# Substitutions in a nanobody against a NUDIX hydrolase

The target is a NUDIX hydrolase from the Parcubacteria group.

Target sequence: MSAIVVKAMLIVRNGEKLLFSRGFDEVKNQGFLRPLGGHVEFGEKGEDTIRREMREELGCDTRNLRFSETLENIFTYRGKRNHEIILVYESELSDKSFYTKDTFVFWEGKRKTEAGWFSKTDAEKEKIPIYPPFKYF

Starting nanobody, numbered sequentially: QVQLVESGGGLVRPGGSLRLSCAASGSTVDIAAMGWYRQAPGKQRELVARITIGGSTNYADSVKGRFTISRDNAKNAVYLQMNSLKPEDTAVYYCNALTSRGPLGDYWGQGTQVTVSS

This is the structural model for those sequences.
């Protein structure tokens, strides 16, 4: 049985670029970009989700973390319907070494994930969609 | 509520090797990352290497290819293998831990001296 889940996502700016991770939908044979973040756990506020996920994935704290807005996101991914409520946050990363890297990798559980900095133009040139739909740029 | 104890520092000649160890105790179930920072006299403390619970690593450019960080999650320990040591690596090395939950900020060890000298 499918459930509605709550996620938090983080917007991090580096000049005109934003931090995204790369995903892939094998059913659609399509790559995509998404912000970092994760599932809000029972008893956890969305801002604490962001802090926890960044600590676990990148090993650093966030600075100037603030709430932006809430999104509803209903979509199909890998052939399965998904229904999410997304709490959107913005912040800086406390470890400034990430801002000088073009790309870097991290582990989400057992999945090796690539992240990087993308401008609107970078995403357009690659013809890569950004999920969820949001006014990123 | 996390205590960190470093060991393995010492005096070594240029080109030599040392292995630093750091053991975490206390409320360790939520440790998300561990790593090493160093501070030379008159300089700011700088990141040397960090490893997350999932295995993601980050190294300072000055140590890439010479230092290797590893983690034993079962023992809540982190190790720094330091090869091809240079006089510039002389510093106090501090173990650092970041928990997934709890207050903002890091936990720090007391430090262990590494001296690279002829």
């Amino acid at each position: 049985m499918s459930a509605i889940v709550v996620k938090a996502m983080l917007i991090v700016r580096n000049g005109e670029k934003l931090l995204f991770s790369r995903g892939f939908d094998e059913v659609k044979n399509q790559g995509f970009l998404r912000p970092l973040g994760g599932h809000v756990e029972f008893g956890e506020k969305g801002e604490d989700t962001i802090r926890r996920e960044m600590r676990e994935e990148l090993g650093c704290d966030t600075r100037n973390l603030r709430f932006s807005e809430t999104l509803e996101n209903i979509f199909t991914y890998r052939g399965k319907r998904n229904h999410e409520i997304i709490l959107v946050y913005e912040s800086e990363l406390s470890d400034k070494s990430f801002y000088t890297k073009d790309t870097f990798v991290f582990w989400e559980g057992k999945r090796k994930t690539e992240a990087g900095w993308f401008s609107k133009t970078d995403a357009e040139k690659e013809k890569i969609p950004i999920y969820p739909p949001f006014k990123y740029f | 509520q996390v205590q960190l104890v470093e060991s393995g520092g010492g005096l070594v000649r240029p080109g030599g090797s040392l292995r630093l160890s750091c053991a975490a105790s206390g409320s360790t179930v939520d440790i998300a990352a561990m790593g090493w920072y160093r501070q030379a006299p008159g300089k700011q403390r700088e990141l040397v290497a960090r490893i997350t619970i999932g295995g993601s690593t980050n190294y300072a450019d000055s140590v890439k290819g010479r230092f290797t960080i590893s983690r034993d999650n079962a023992k809540n320990a982190v190790y720094l293998q330091m090869n091809s040591l240079k006089p510039e690596d002389t510093a106090v090395y501090y173990c650092n831990a970041l928990t997934s939950r709890g207050p903002l900020g890091d936990y720090w060890g007391q430090g262990t001296q590494v001296t690279v000298s002829s």

All structures and outcomes here are model predictions, untested by experiment.

## A to T at position 33, P to E at position 103

Q: Binder A33 (CDR1) grazes target R55 and G59; P103 (CDR3) has no steady partner. Is binding up, down or flat after these substitutions?

A: Predicted sharply down, so the starting design remains the parent. The mutant cannot be placed confidently, leaving the cause unclear.

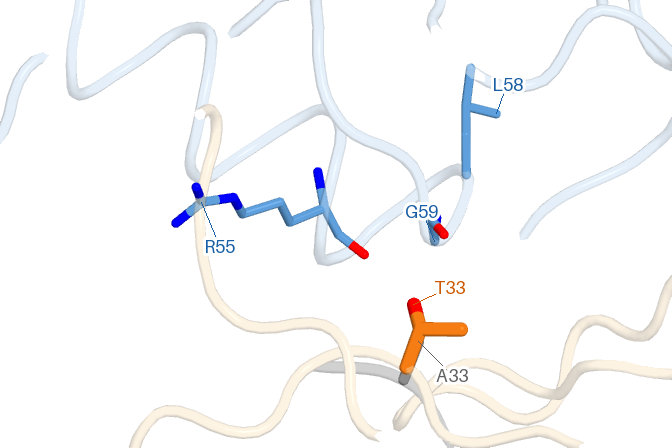
A to T at position 33, overlaid on the parent's pose near target R55 and G59 (old side chain gray, new orange, target blue). Only one of the repeated predictions is pictured each time, with dashes for its possible hydrogen bonds; the description keeps to bonds found in a majority of the models.

## T to R at position 52, I to V at position 53

Q: In CDR2, T52 rests against target L58, while I53 lacks steady contacts. Should we expect this mutant to improve?

A: No, expect a decline; the parent stays. No reliable pose emerges, but arginine may be too long here.

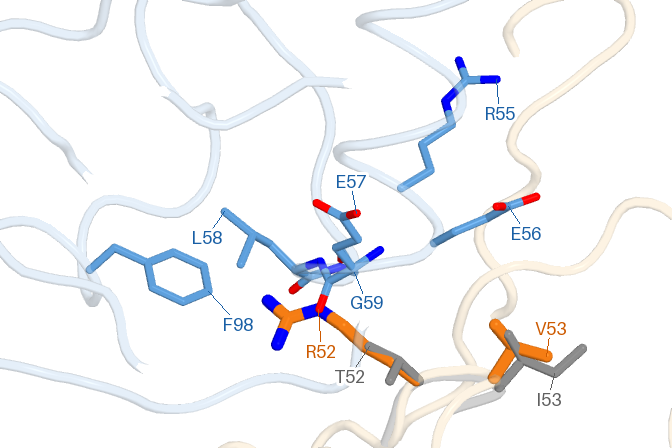
Substitutions at 52 and 53, overlaid near target E56 and L58.

## R to S at position 50, S to D at position 100

Q: Binder R50 (CDR2) salt-bridges target D95 and hydrogen-bonds to G59's backbone; binder S100 (CDR3) hydrogen-bonds to target E56. Is this pair affinity-enhancing, affinity-reducing or affinity-neutral?

A: Strongly affinity-reducing in the model, and discarded. The pose is uncertain; aspartate may repel E56, and serine probably lacks arginine's reach.

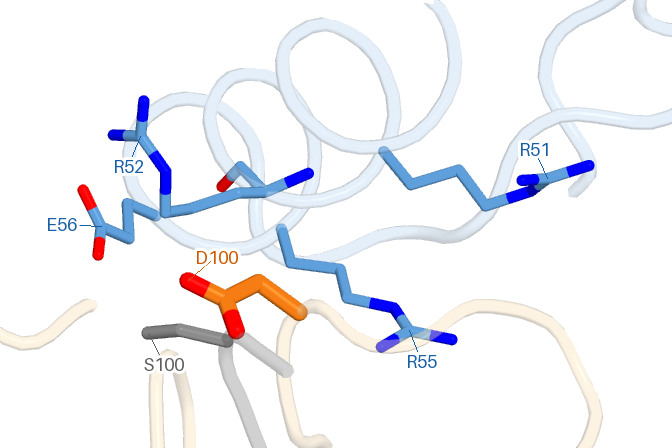
S to D at position 100, overlaid near target R52 and E56.

## L to V at position 98

Q: Binder L98 (CDR3) lies against target R55, G59 and C60. Does valine favour or disfavour binding?

A: It disfavours predicted binding, so leucine stays. No dependable pose forms; shorter, beta-branched valine may fit this surface poorly.

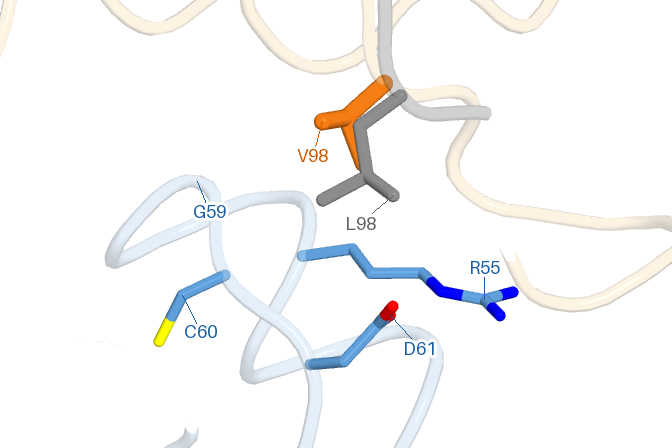
L to V at position 98, beside target R55, G59 and C60.

## T to G at position 52, G to F at position 105

Q: Binder T52 contacts target L58, and G105 (CDR3) brushes target R55. Can I order this mutant without worrying about losing binding?

A: No, predicted binding drops steeply; keep the parent. Placement is uncertain, but glycine could leave a gap and phenylalanine could crowd R55.

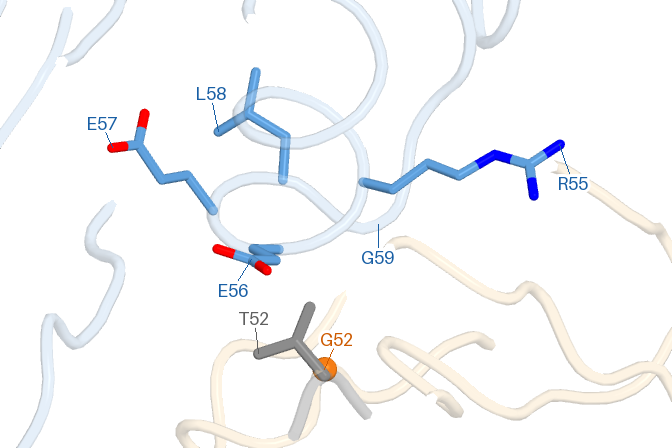
T to G at position 52, beside target E56 and L58.

## A to M at position 32, G to R at position 102

Q: Binder A32 (CDR1) nestles against target R55 and E56; G102 (CDR3) skims R55. Is this mutant's binding up, down or flat?

A: Predicted far down, so the parent stands. Without a trustworthy pose, crowding by either larger side chain is only a guess.

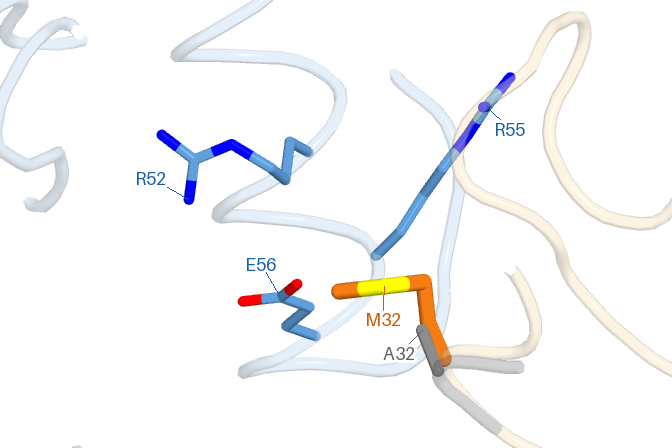
A to M at position 32, overlaid near target R55 and E56.

## S to T at position 56, R to N at position 101

Q: Binder S56 (CDR2) touches target F106 and hydrogen-bonds to W107's backbone. Binder R101 (CDR3) salt-bridges target E41 while lying against like-charged R52. Should we expect these substitutions to help?

A: No, expect a large decline; neither is kept. The pose is unresolved, though a lost salt bridge or threonine's extra methyl could be responsible.

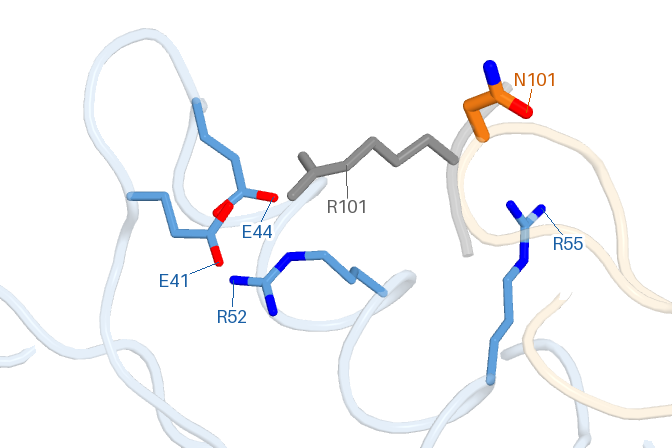
R to N at position 101, overlaid near target E41 and R52.

## G to R at position 102

Q: Binder G102 only skims target R55. Is arginine alone affinity-enhancing, affinity-reducing or affinity-neutral?

A: Affinity-enhancing, by prediction, and this becomes the parent. R102 lightly touches target D48, suggesting charge attraction, although binder L98 loses contact with target G59. This implicates methionine at 32 in the earlier pair's decline.

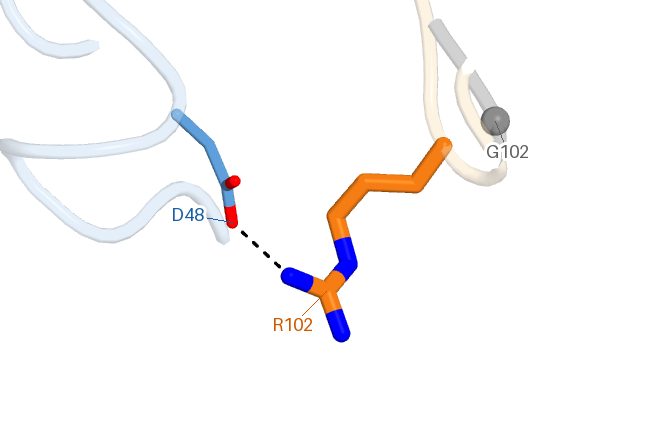
G to R at position 102 near target D48, with the old binder overlaid on the new pose.

## R to K at position 50, D to E at position 106

Q: Binder R50 engages target G59 and D95; D106 (CDR3) sits near like-charged target D61. Do these substitutions favour or disfavour binding?

A: Neither, the model predicts, so the parent stays. K50 keeps the G59 contacts but loses the salt bridge, while E106 has no steady partner. Lost attraction and relieved repulsion may cancel.

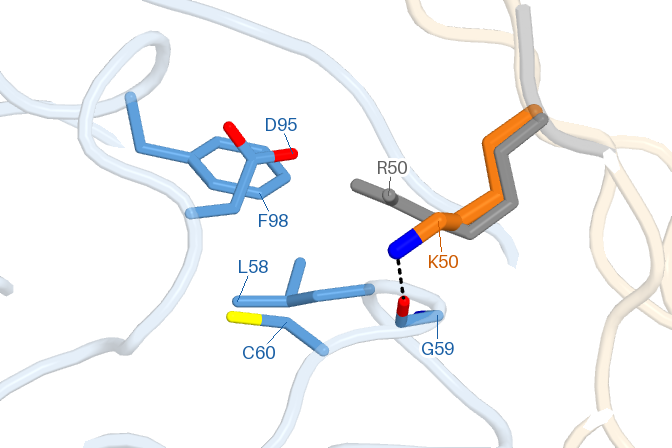
R to K at position 50, beside target G59 and D95.

## N to F at position 58, D to N at position 106

Q: Binder N58 (CDR2) hydrogen-bonds to target D95, S97 and K101; D106 still neighbours target D61. Can I order this pair without risking binding?

A: Yes, binding is predicted to improve, and both carry forward. Binder F58 lies against target L58 and F98, and N106 grazes target R55. Binder R50 adds a hydrogen bond to target L58's backbone, and I53 meets target E56. Hydrophobic burial, relieved repulsion or both may explain the gain.

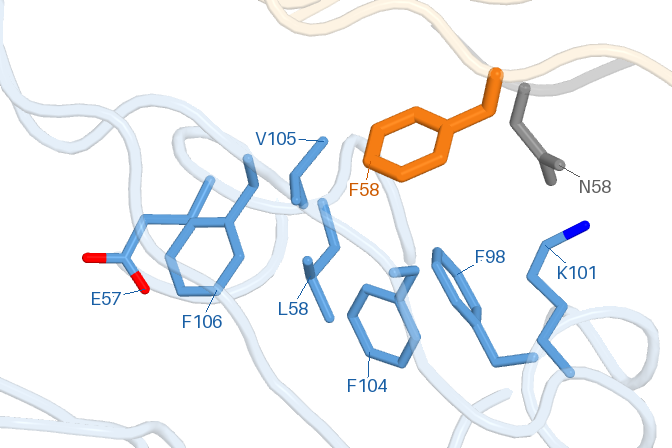
N to F at position 58, beside target L58 and F98.

## L to V at position 98, T to V at position 99

Q: In CDR3, L98 leans on target R55, and T99's backbone hydrogen-bonds to it. With two valines, is binding up, down or flat?

A: Sharply down in the model; the parent is retained. Both contacts persist and binder N106 hydrogen-bonds to target D61, but binder T52 and I53 lose target E56. A shifted fit may be to blame.

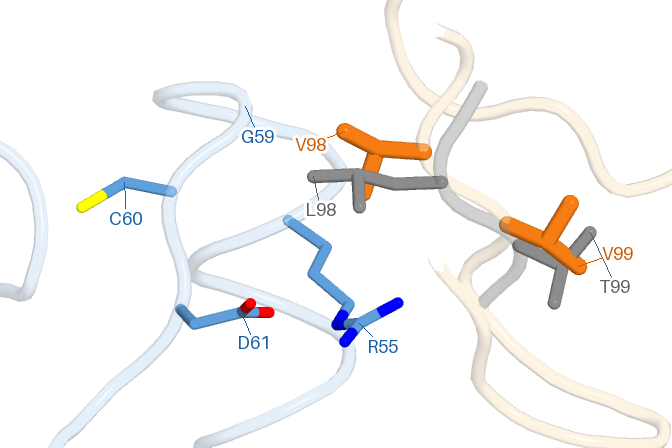
Valine substitutions at 98 and 99, beside target R55 and G59.

## L to F at position 98, R to Y at position 101

Q: Binder L98 contacts target R55, and R101 pairs with target E41. If we introduce two aromatics, should we expect improvement?

A: No, expect a steep decline; both are dropped. No convincing pose emerges. Phenylalanine may be too bulky, and tyrosine cannot form the salt bridge.

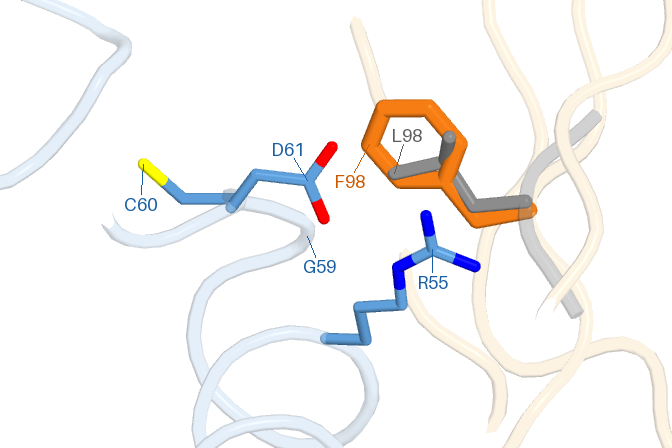
L to F at position 98, beside target R55 and C60.

## Y to A at position 59, L to G at position 98

Q: Binder Y59 (CDR2) brushes target K101, and L98 rests on target R55. Is trimming both affinity-enhancing, affinity-reducing or affinity-neutral?

A: Predicted strongly affinity-reducing, leaving the parent unchanged. Placement is unreliable, but losing leucine's packing is a plausible cause.

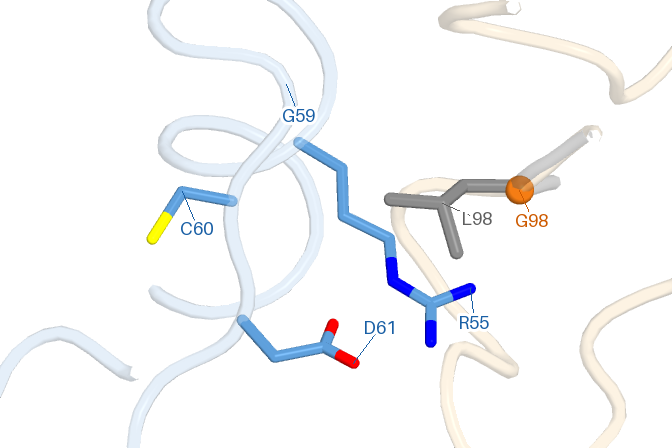
L to G at position 98, overlaid near target R55 and G59.

## Y to K at position 59, L to D at position 104

Q: Binder Y59 brushes target K101, while L104 (CDR3) lies against target R51 and R55. Does this pair favour or disfavour binding?

A: It favours modelled binding, giving a new parent. Neither new residue makes steady contact, but binder P103 gains a backbone hydrogen bond to target R55, and R50 settles against target D95. Aspartate may suit the nearby arginines or reshape the loop, though neither substitution is isolated.

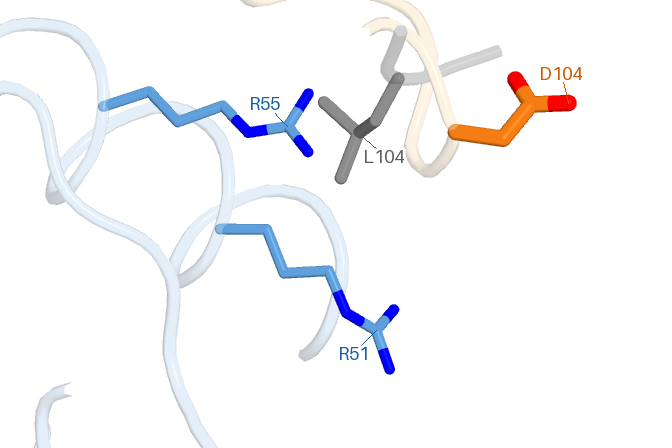
L to D at position 104, near target R51 and R55.

## T to S at position 52, S to H at position 100

Q: Binder T52 touches target E56 and L58; S100 fits against target R52 and hydrogen-bonds to E56. Can I order this mutant without sacrificing binding?

A: No, computed binding falls greatly; keep the parent. The pose is uncertain, but serine may lose packing and histidine may not fit.

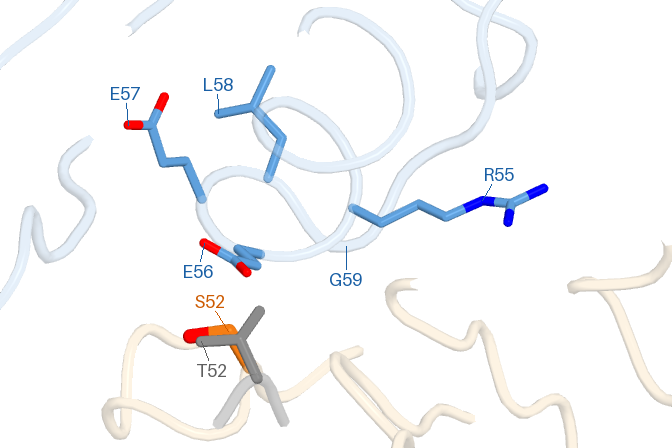
T to S at position 52, beside target E56 and L58.

## A to V at position 33, T to D at position 99

Q: Binder A33 grazes target R55 and G59; T99's backbone hydrogen-bonds to R55. Is binding up, down or flat after both substitutions?

A: Predicted down, so neither is kept. V33 presses against G59, D99 keeps the backbone bond, and binder R101 adds a salt bridge to target E44. However, binder T52 loses target L58 and G105 loses its backbone bond to R55, which may outweigh those gains.

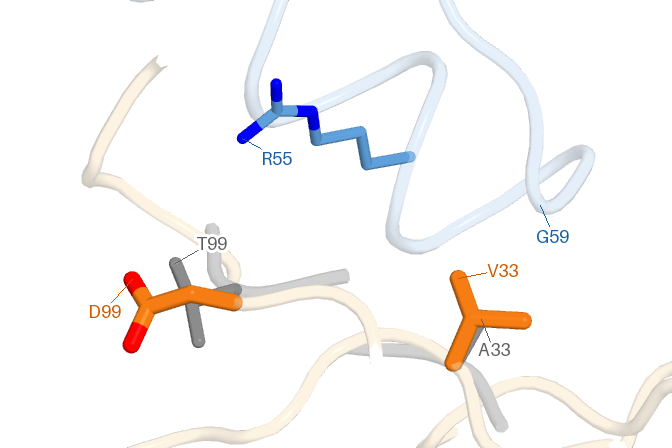
Substitutions at 33 and 99, beside target R55 and G59.

## A to G at position 32, S to G at position 100

Q: Binder A32 contacts target R55 and E56; S100 engages target R52 and E56. Should we expect two glycines to improve the binder?

A: No, expect a large decline; the parent stays. G32 only grazes its partners, and G100 trades serine's contacts for a backbone bond to R55. Despite new packing elsewhere, binder P103 and G105 lose their R55 bonds, perhaps because glycine loosens the loops.

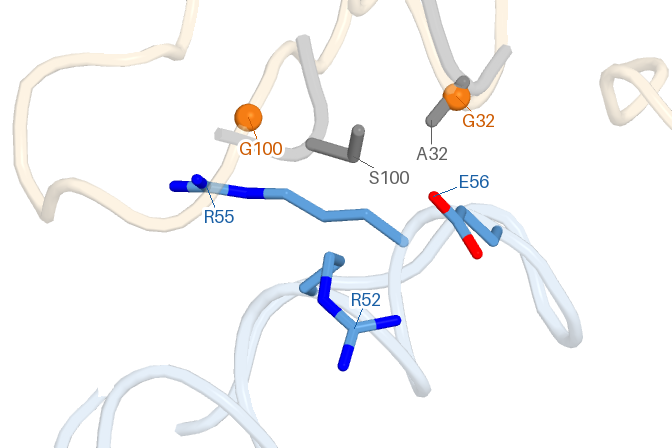
Glycine substitutions at 32 and 100, beside target R52, R55 and E56.

## The resulting design

The best design, predicted to bind far better than the start, carries N to F at position 58, Y to K at 59, G to R at 102, L to D at 104 and D to N at 106.

Final sequence: QVQLVESGGGLVRPGGSLRLSCAASGSTVDIAAMGWYRQAPGKQRELVARITIGGSTFKADSVKGRFTISRDNAKNAVYLQMNSLKPEDTAVYYCNALTSRRPDGNYWGQGTQVTVSS

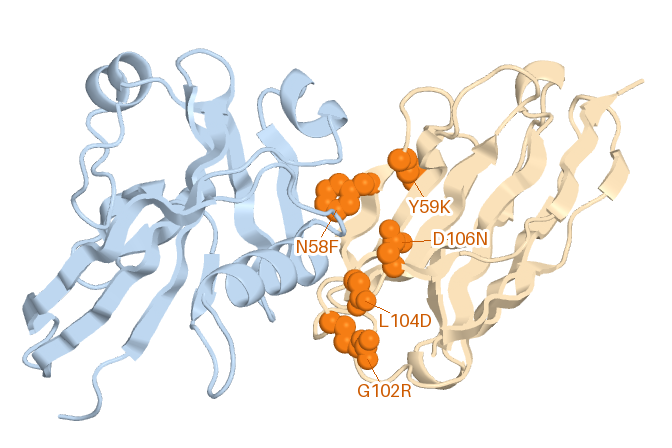
The final complex, target pale blue and binder pale orange, with changed side chains as orange spheres.

The predictions favour a CDR3 whose backbone hydrogen-bonds to target R55 from positions 99, 102, 103 and 105, with leucine at 98 alongside. They favour compact side chains around target E56 (binder A32, T52 and S100) and serine at 56 beside target F106 and W107. Binder arginines at 50, 101 and 102 face target D95, E41 and D48, respectively, though lysine at 50 may be tolerated.

An aromatic at binder 58, against target L58 and F98, is favoured together with a neutral residue at 106, as is lysine at 59 together with aspartate at 104. The predictions argue against replacing binder L98 or enlarging A32 and, from paired substitutions only, against resizing T52 or S100 or removing R101's charge.